Varying an antibody Fv against N-acetylglutamate synthase

The surface this antibody covers is built mostly from beta strands, with loops along its edges. It mixes aromatic and aliphatic side chains with small polar groups and charges of both signs. It belongs to an N-acetylglutamate synthase from Bacteroidota, and the sequence here may be just one domain of that protein.

Target: MEPEINYHNKQFRVVFNSSAGEVDAGLVFTYRQNRHILTCSYAGGTILQGFILGKIDPANGNLDFVYQQINSAGVLSSGTCHSVPKVLPSGKLQLYESWKWTFGRSGKGTSILEEI

Starting Fv: VH: DVQLQESGPSLVKPSQTLSLTCSVTGDLRTEDGLSWIRKFPGNRLEYMGFVDEADVTYYNPSLKSRISITRDTSKNQYYLDLNSVTTEDTATYYCANLILDYWGQGTLVTVSA VL: DIVLTQSPATLSVTPGNSVSLSCRASQSISYGLHWYQQKSHESPRLLIKYATTRESGIPSRFSGSGSGTDFTLSINSVETEDFGMYFCQQSMQLPLTFGGGTKLEIK

Here is the predicted structure of the unmutated complex.
């Protein structure tokens, strides 16, 4: 049995996003975990406030979550994301994410987050 | 132990299409996406574009509509097509993952009459 | 496009001495700057990511510093295996862009 991945209080930054022009190295996602439930409040760049609610697959650490946010132009949007963890040689996590807008915006893409 | 290997012709005539393949082996998942980069004579590197795991593509505007990046997940292969080449497209072409921390060995393509 | 300007274009150094390579961005890229080494007939090798974080397996004599627009790669006590080309690369904005390179050569 592989060690269970613990997301609680881990911090992540965006290192790749297939959507152009919106990467902000100052944006940090601090994940919270209660059992197999993932939550996160985030803000930074053009995002005034965002929230993640999701679930953690205990077998492999995969995340499936919804997100919702409001930006500095007042646009409310939401989407879904599937996130797959990879343990780096340093022991830190990379998260390979496939996301899709479901409200307020359209399109889909890929992002990669890396643990700080 | 991820391996990326570029393959294709080493010589292409002007006005033709340059077509390259990147084959992926090892534990890097092909669904993670792939980038193409080229290095010109004189050591200038140019990011060409990517295709990601959702089949979203990005192409450097400098290549306009000449470029196409595609993939075949059943073969663990990614493809670069560059149309209407000129001698200025002579370069070593690399494939790499999306964050550019794993690169192929590169393949030199010469465009010459 | 974000332009990265590397200086000097060529550095000649005797092994054992220390060097610093400069990369300057045309606009702020925060910490989104990465350093690569490329030796003859090899592909680029990532050395430093996010301005300061050394990649796993990279010798401790390599270090990075800076943020915003001004970045430095330092090599303390250069070894003969370190000679080659060094490139900086930014990841803040598409298209990703590279500096013009600094050639590190034996004096």
């Amino acid at each position: 049995m592989e060690p269970e991945i613990n997301y609680h209080n881990k911090q992540f930054r965006v290192v790749f996003n297939s959507s152009a022009g919106e990467v902000d190295a100052g944006l940090v996602f601090t994940y919270r975990q209660n059992r197999h439930i993932l939550t996160c409040s985030y803000a930074g760049g053009t995002i005034l406030q965002g929230f993640i609610l999701g679930k953690i697959d205990p077998a492999n650490g995969n995340l499936d979550f919804v997100y919702q946010q409001i930006n500095s132009a007042g646009v409310l949007s939401s989407g879904t994301c599937h996130s797959v963890p990879k343990v780096l040689p340093s022991g830190k996590l990379q998260l390979y994410e496939s996301w899709k807008w479901t409200f307020g915006r359209s399109g889909k893409g890929t992002s990669i987050l890396e643990e700080i | 132990d991820v391996q990326l290997q570029e393959s294709g012709p080493s010589l292409v005539k002007p006005s033709q299409t340059l077509s390259l393949t990147c084959s992926v082996t090892g534990d890097l998942r092909t669904e993670d996406g792939l980038s193409w980069i080229r290095k010109f004579p004189g050591n200038r590197l140019e990011y060409m574009g990517f295709v990601d795991e959702a089949d979203v593509t990005y192409y450097n505007p400098s290549l306009k509509s000449r470029i196409s990046i595609t993939r075949d997940t059943s073969k663990n292969q990614y493809y670069l097509d560059l149309n209407s080449v000129t001698t200025e497209d002579t370069a070593t072409y690399y494939c790499a993952n999306l964050i550019l921390d794993y690169w192929g060995q590169g393949t030199l393509v010469t465009v010459s009459a | 496009d974000i332009v990265l300007t590397q200086s000097p274009a060529t550095l000649s150094v005797t092994p054992g001495n220390s060097v610093s390579l400069s990369c300057r961005a045309s606009q702020s890229i925060s910490y989104g700057l990465h350093w690569y080494q490329q030796k003859s007939h090899e592909s680029p090798r990532l050395l430093i990511k996010y301005a300061t974080t050394r990649e796993s397996g990279i010798p401790s004599r390599f270090s990075g510093s800076g943020s915003g627009t001004d970045f430095t790669l330092s090599i303390n006590s250069v070894e003969t295996e370190d000679f080659g080309m060094y490139f900086c690369q930014q990841s803040m904005q598409l298209p990703l862009t590279f500096g013009g390179g600094t050639k590190l050569e034996i004096k």

All structures and outcomes here come from computation, and none has been measured. Binder residues carry H: for the heavy chain or L: for the light chain, while target residues have no prefix. Numbering runs sequentially along each chain and follows no antibody scheme. Each step modifies the baseline, meaning the best design so far, and is judged against it.

Step 1. What would you expect from H:p.Asp32Ser, in CDR-H1?

Result: Expect much stronger binding. Serine rests against Tyr96, as the aspartate did. Elsewhere, H:Ile99 gains contact with Val15, while Lys108 loses a hydrogen bond to the H:Ala54 backbone and a contact with H:Val56. These exchanges hardly explain so large a gain. One plausible reason is that a carboxylate is costly to strip of water beside an aromatic ring, whereas a small neutral hydroxyl is easier to accommodate. The substitution joins the baseline.

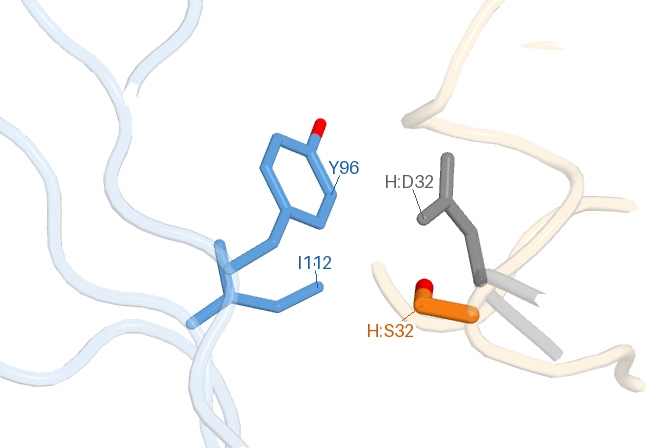
H:p.Asp32Ser beside Tyr96 and Ile112, with the old side chain gray, the new one orange and target residues blue. Here and below, any dashes link polar atoms that lie close in one sampled model; some don't hold up in repeat predictions, and the text doesn't count them.

Step 2. Following L:p.Met92Tyr, in CDR-L3, how does the binder compare with the baseline?

Result: It is predicted to bind worse. Methionine only grazes Val23, and tyrosine makes similarly faint contact with Ala25. The ring adds bulk without finding much surface to cover, although such marginal contacts leave the decline largely unexplained. Methionine stays.

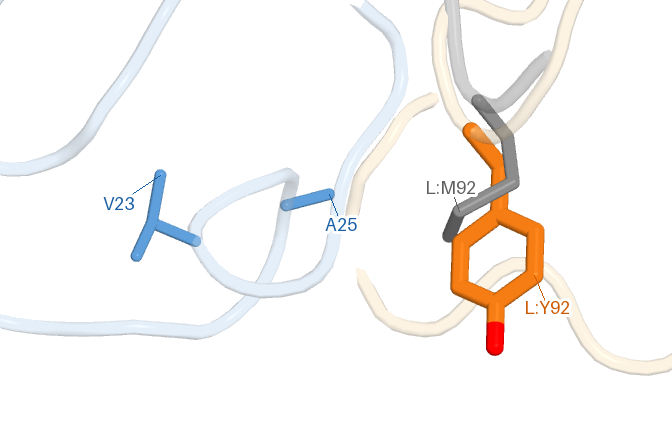
L:p.Met92Tyr with target residues Val23 and Ala25.

Step 3. Does H:p.Arg29Ser + H:p.Glu53Tyr help or harm binding?

Result: Neither, really, according to the prediction. In CDR-H1, serine gives up the arginine's contact with Tyr96. In CDR-H2, glutamate had hydrogen bonded to Ser98 and leaned on Thr110. The tyrosine replacing it spreads over Tyr96, Glu97, Thr110 and Ile112, and hydrogen bonds to the backbone of Glu97 and Ser111. The binder also shifts, and H:Asp52 loses its hydrogen bond to Ser18. Gains and losses may cancel, and neither substitution is kept.

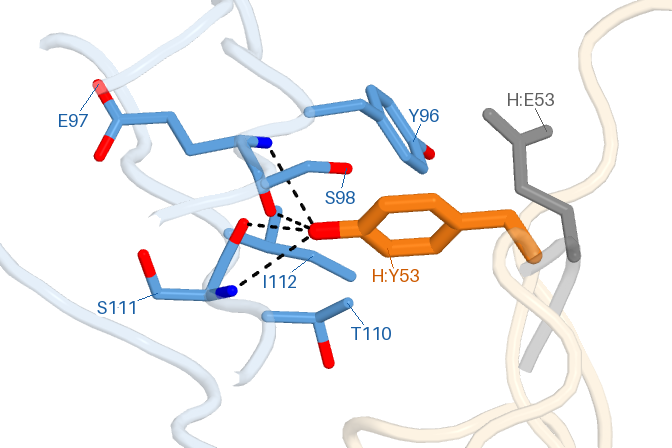
H:p.Glu53Tyr among Tyr96, Glu97, Ser98, Thr110, Ser111 and Ile112, with the old binder laid onto the new pose.

Step 4. What does H:p.Phe50Asp + H:p.Leu98Ser do to affinity for the target?

Result: It reduces the predicted affinity. H:Phe50 in CDR-H2 had covered Phe16 and Ser18, while H:Leu98 in CDR-H3 lay against Phe16 and Ile112. Now the binder sits differently, with the aspartate forming a salt bridge to Lys108 and the serine making no lasting contact. A new charge pair seems a poor trade for the hydrophobic cover over Phe16, though the blame cannot be divided between the two substitutions. Both are dropped.

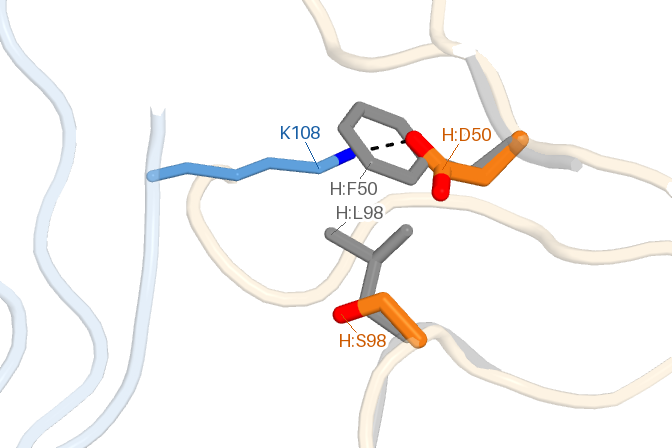
H:p.Phe50Asp + H:p.Leu98Ser with Lys108, the old binder overlaid on the new pose.

Step 5. Which bin does H:p.Ala54Asp belong in: stronger binder, weaker binder or no change?

Result: Weaker binder, by a large computed margin. This CDR-H2 alanine fits against Gly109, where the lack of a side chain lets a methyl group approach the target's backbone. Aspartate loses that fit and merely brushes Ser98 and Thr110. It is probably too large or too charged for the spot, and it finds no salt bridge in compensation. Alanine stays.

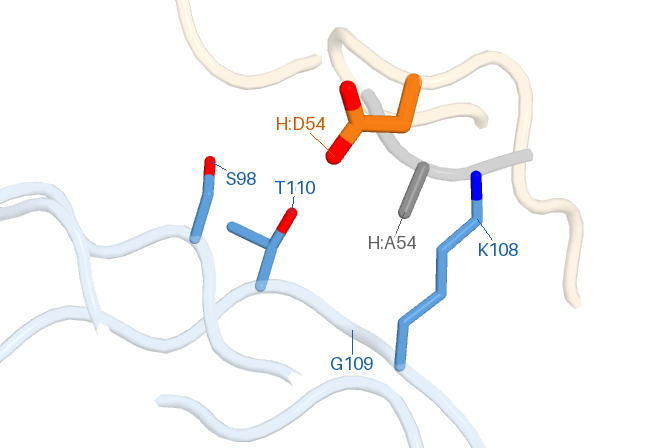
H:p.Ala54Asp near Ser98, Lys108, Gly109 and Thr110.

Step 6. What is the expected binding outcome of L:p.Ser56Ile, in CDR-L2?

Result: Probably unchanged binding. Serine skims Pro89, in a target loop, and isoleucine settles more fully against it. An aliphatic side chain suits a proline ring, but this contact may be too peripheral to matter. The baseline keeps serine.

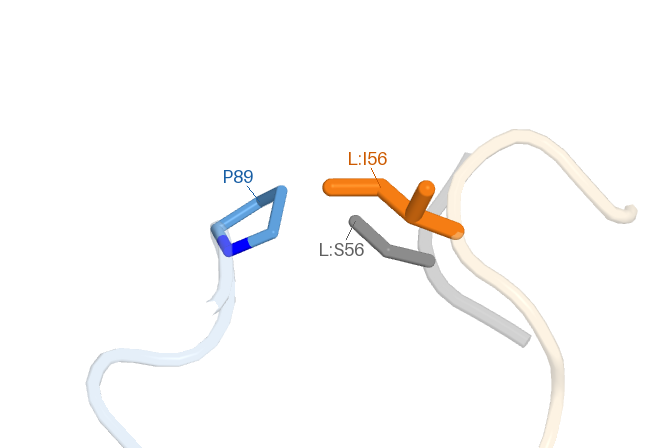
L:p.Ser56Ile next to Pro89.

Step 7. What would you expect if H:p.Leu98Ile were applied to the binder?

Result: Expect weaker binding, most likely. Leucine reaches both Phe16 and Ile112, but isoleucine reaches only Phe16. Its neighbour H:Ile99 also loses Val15, although L:Ser56 gains contact with Pro89. Since the two side chains are isomers, shape is the likely cause: branching closer to the backbone may change how CDR-H3 lies on the strands. Leucine is retained.

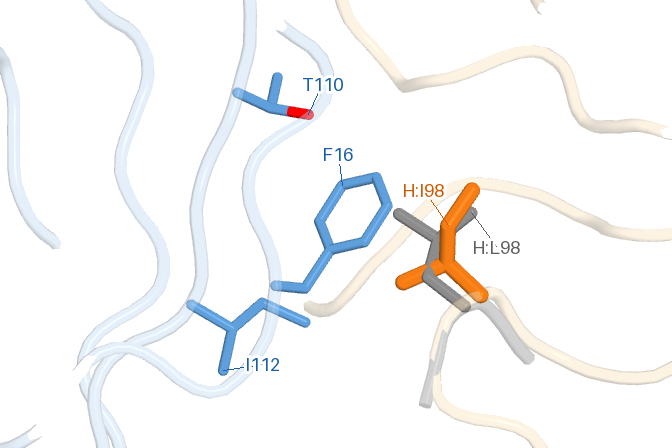
H:p.Leu98Ile with Phe16, Thr110 and Ile112.

Step 8. After H:p.Arg29Asp, how does the design compare with the baseline?

Result: It binds worse in the model. Arginine lies against Tyr96, while the short aspartate has no stable partner. Serine lost the same contact in step 3 with no net penalty, but it came with a tyrosine that may have compensated. The cost here could therefore reflect the lost contact, the reversed charge or both. Arginine stays.

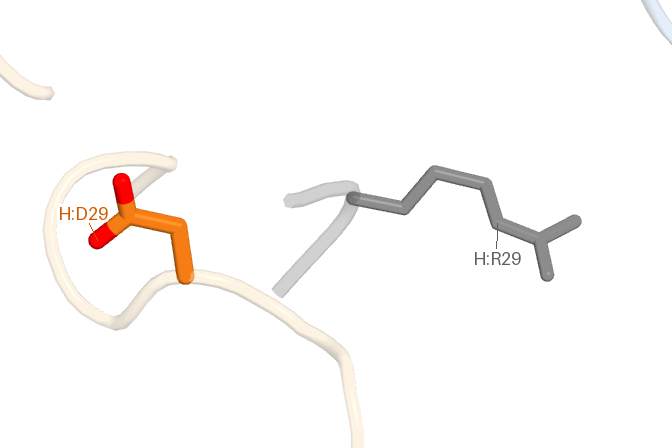
H:p.Arg29Asp with the old binder laid onto the new pose and no target residue near enough to draw.

Step 9. Put plainly, does L:p.Gly32Tyr + L:p.Leu94Arg help or harm?

Result: It helps predicted binding. In CDR-L1, glycine offered no consistent contact, whereas tyrosine covers Val23 and Ala25. In CDR-L3, leucine had rested on Ala20. Arginine instead hydrogen bonds to the backbone of Asn17, Ser18 and Ala20, and sits against Gly21, sharing a backbone-to-backbone hydrogen bond with it. Its long reach and hydrogen bond donors suit a loop with exposed carbonyls.

Elsewhere, H:Thr30 meets Tyr96, L:Ser56 meets Pro89 and L:Met92 meets Glu22, while H:Ile99 loses Val15. This step alone cannot apportion the credit, and both substitutions enter the baseline.

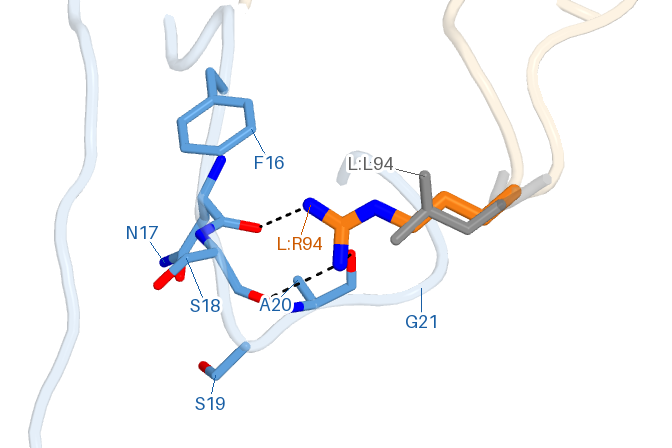
L:p.Leu94Arg beside the target stretch from Phe16 to Gly21.

Step 10. What does L:p.Met92Tyr do to affinity on this baseline?

Result: It leaves the computed affinity about where it was. Methionine here contacts Glu22 and Ala25, and its backbone hydrogen bonds to that of Val23. Tyrosine keeps only a light touch on Ala25. The contact of L:Tyr31 with Arg13 also goes, as do hydrogen bonds from L:Gln93 to Glu22 and from L:Arg94 to the Ala20 backbone, while H:Ile99 regains Val15. The contacts would suggest a decline, so they explain the tie poorly. The substitution is not adopted.

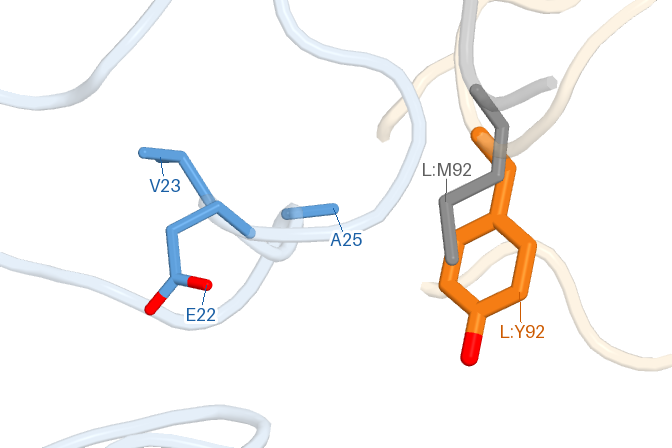
L:p.Met92Tyr with Glu22, Val23 and Ala25.

Step 11. How would you sort H:p.Asp52Asn + H:p.Asp101Glu: stronger binder, weaker binder or no change?

Result: Weaker binder, as modelled. H:Asp52 nestles against Ser18 and Thr110, hydrogen bonding to both and to the Thr110 backbone. Asparagine retains only hydrogen bonding to Thr110. Nearby, H:Phe50 loses Ser18 and H:Ala54 loses Lys108 and Gly109, although H:Ile99 recovers Val15.

In CDR-H3, the longer glutamate turns a faint contact with Gln94 into a hydrogen bond, but brings its negative charge close to Glu114. Either the loosened CDR-H2 or that repulsion could be responsible. Neither substitution is kept.

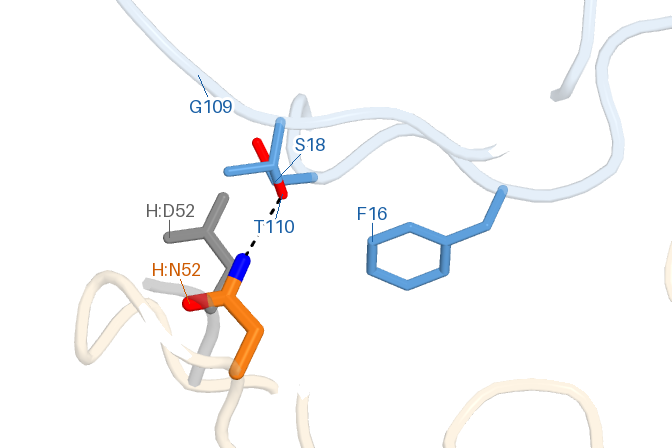
H:p.Asp52Asn among Phe16, Ser18, Gly109 and Thr110.

Step 12. What binding outcome is expected from L:p.Tyr31Asp, in CDR-L1?

Result: Probably improved binding. Tyrosine lies against Arg13, and aspartate replaces that contact with a salt bridge. H:Ile99 regains Val15, while L:Met92 and L:Gln93 let go of Glu22 and the L:Met92 backbone loses its hydrogen bond to Val23. Pairing opposite charges at Arg13 appears to be worth more than those CDR-L3 contacts. The aspartate is carried forward.

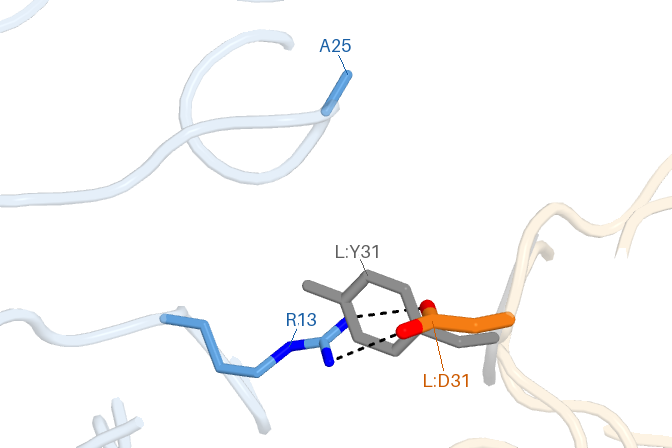
L:p.Tyr31Asp with Arg13 and Ala25.

Step 13. What would you expect from L:p.Met92Tyr with L:Asp31 in place?

Result: Expect roughly unchanged binding. Methionine now has no persistent contact, and tyrosine rests against Ala25 without evident benefit. Across three backgrounds, this substitution is unfavorable once and neutral twice, which suggests that a ring has little to gain here. Methionine remains.

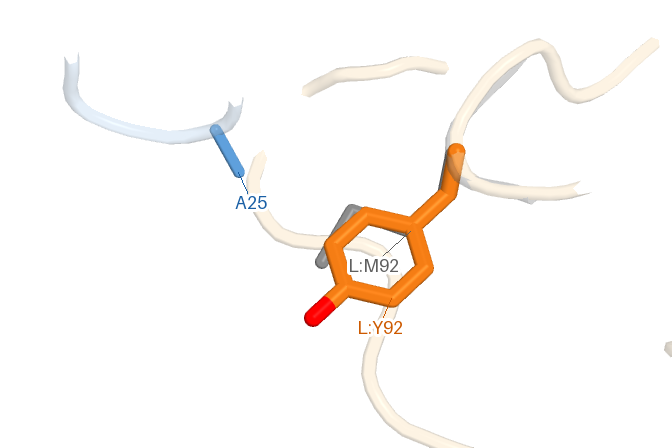
L:p.Met92Tyr beside Ala25.

Step 14. Following H:p.Glu53Asn, how does binding compare with the baseline?

Result: It is predicted to be comparable. Both side chains only graze Thr110, and H:Ser32 loses its contact with Tyr96 at no clear cost. In this background, position H:53 seems to need neither the length nor the charge of glutamate. The baseline is unchanged.

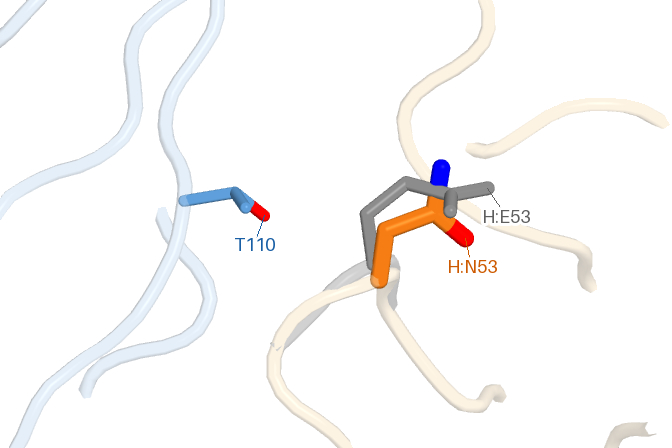
H:p.Glu53Asn near Thr110.

Step 15. Does L:p.Arg94Leu help or harm binding?

Result: It harms predicted binding. Restoring leucine removes the hydrogen bonds to the backbone of Asn17 and Ser18, leaving the residue against Gly21 with a hydrogen bond between their backbones. H:Thr30 and H:Ser32 lose Tyr96, and H:Ile99 loses Val15. In exchange, H:Ser32 meets Thr110 and L:Tyr32 hydrogen bonds to the Val14 backbone. Because L:Tyr32 is present throughout, this isolates an advantage for arginine over leucine in this background. Arginine stays.

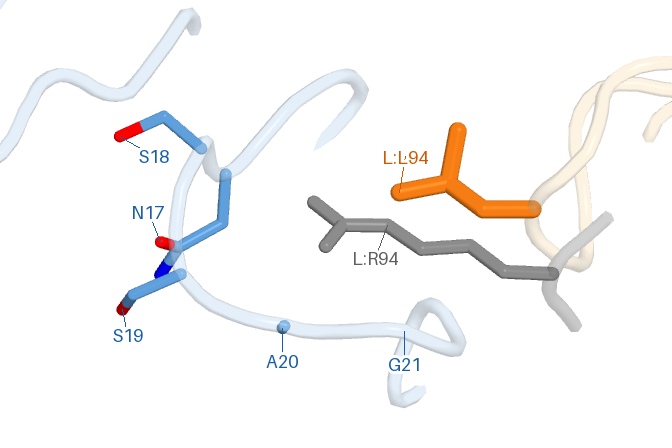
L:p.Arg94Leu along the target stretch from Asn17 to Gly21.

Step 16. What does L:p.Arg94Tyr do to affinity?

Result: It leaves the modelled affinity essentially alone. Tyrosine also gives up the hydrogen bonds to Asn17 and Ser18, lying against Ala20 instead, and H:Thr30 loses Tyr96. Those hydrogen bonds are evidently not the only way to serve this loop. A broad ring may supply enough contact to match arginine where the smaller leucine cannot. The baseline keeps arginine.

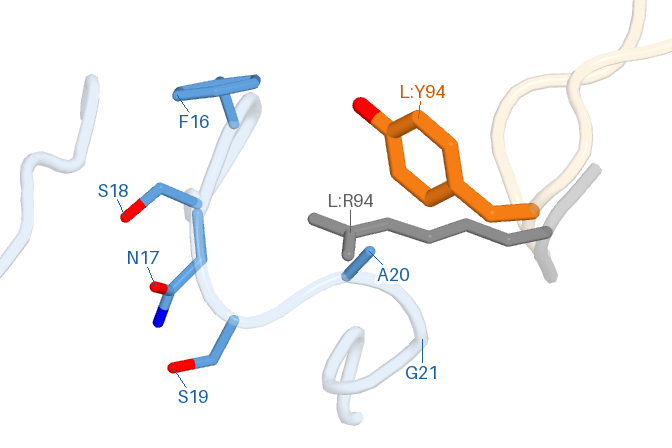
L:p.Arg94Tyr with target residues Phe16 through Gly21.

Step 17. Which bin fits H:p.Asp52Gln + L:p.Arg94Thr: stronger binder, weaker binder or no change?

Result: A far weaker binder, by prediction. In the baseline, H:Asp52 links Ser18 to Thr110, and L:Arg94 holds the backbone of Asn17 and Ser18. The variant cannot be placed reliably on the target, so its contacts are unknown. Glutamine is longer than aspartate and neutral, and threonine is much shorter than arginine. Disturbing both grips around Ser18 may be too much, but neither substitution can be singled out. Both are rejected.

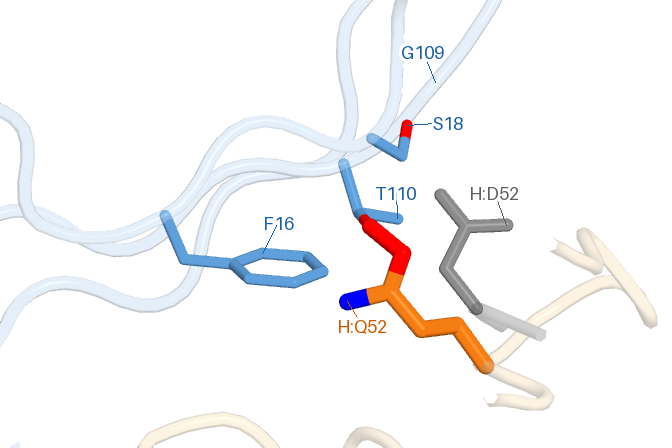
H:p.Asp52Gln with Phe16, Ser18, Gly109 and Thr110.

The best design overall is the one from step 12, carrying H:p.Asp32Ser + L:p.Tyr31Asp + L:p.Gly32Tyr + L:p.Leu94Arg. It is predicted to bind far better than the start, and its interface is modelled with confidence.

Final Fv: VH: DVQLQESGPSLVKPSQTLSLTCSVTGDLRTESGLSWIRKFPGNRLEYMGFVDEADVTYYNPSLKSRISITRDTSKNQYYLDLNSVTTEDTATYYCANLILDYWGQGTLVTVSA VL: DIVLTQSPATLSVTPGNSVSLSCRASQSISDYLHWYQQKSHESPRLLIKYATTRESGIPSRFSGSGSGTDFTLSINSVETEDFGMYFCQQSMQRPLTFGGGTKLEIK

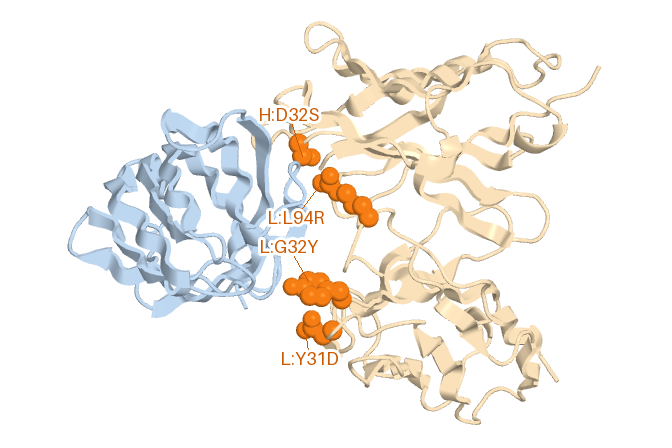
The whole final complex, with the target pale blue, the binder pale orange and side chains that differ from the start as orange spheres.

The predictions favor hydrophobic cover over the strand bearing Val15 and Phe16. H:Phe50 and H:Leu98 meet Phe16, with leucine preferred to isoleucine, while H:Ile99 and L:Tyr50 meet Val15. Beside them, the favored side chains are compact: serine at H:32 against Tyr96, alanine at H:54 against Lys108 and Gly109, and aspartate at H:52 between Ser18 and Thr110. The evidence for H:50 and H:52 comes only from paired substitutions.

On the light chain, the predictions favor aspartate at L:31 facing Arg13, and arginine or tyrosine at L:94 against the loop around Ser18 and Ala20. L:Lys49 forms a salt bridge with Glu114 but is never varied, and the separate value of L:Tyr32 is unknown. Larger side chains at L:56 and L:92 bring no predicted gain. The changes to avoid are aspartate at H:29, H:32 or H:54, polar replacements for the pair covering Phe16, and combinations that disturb the hydrogen bonds around Ser18 and Thr110.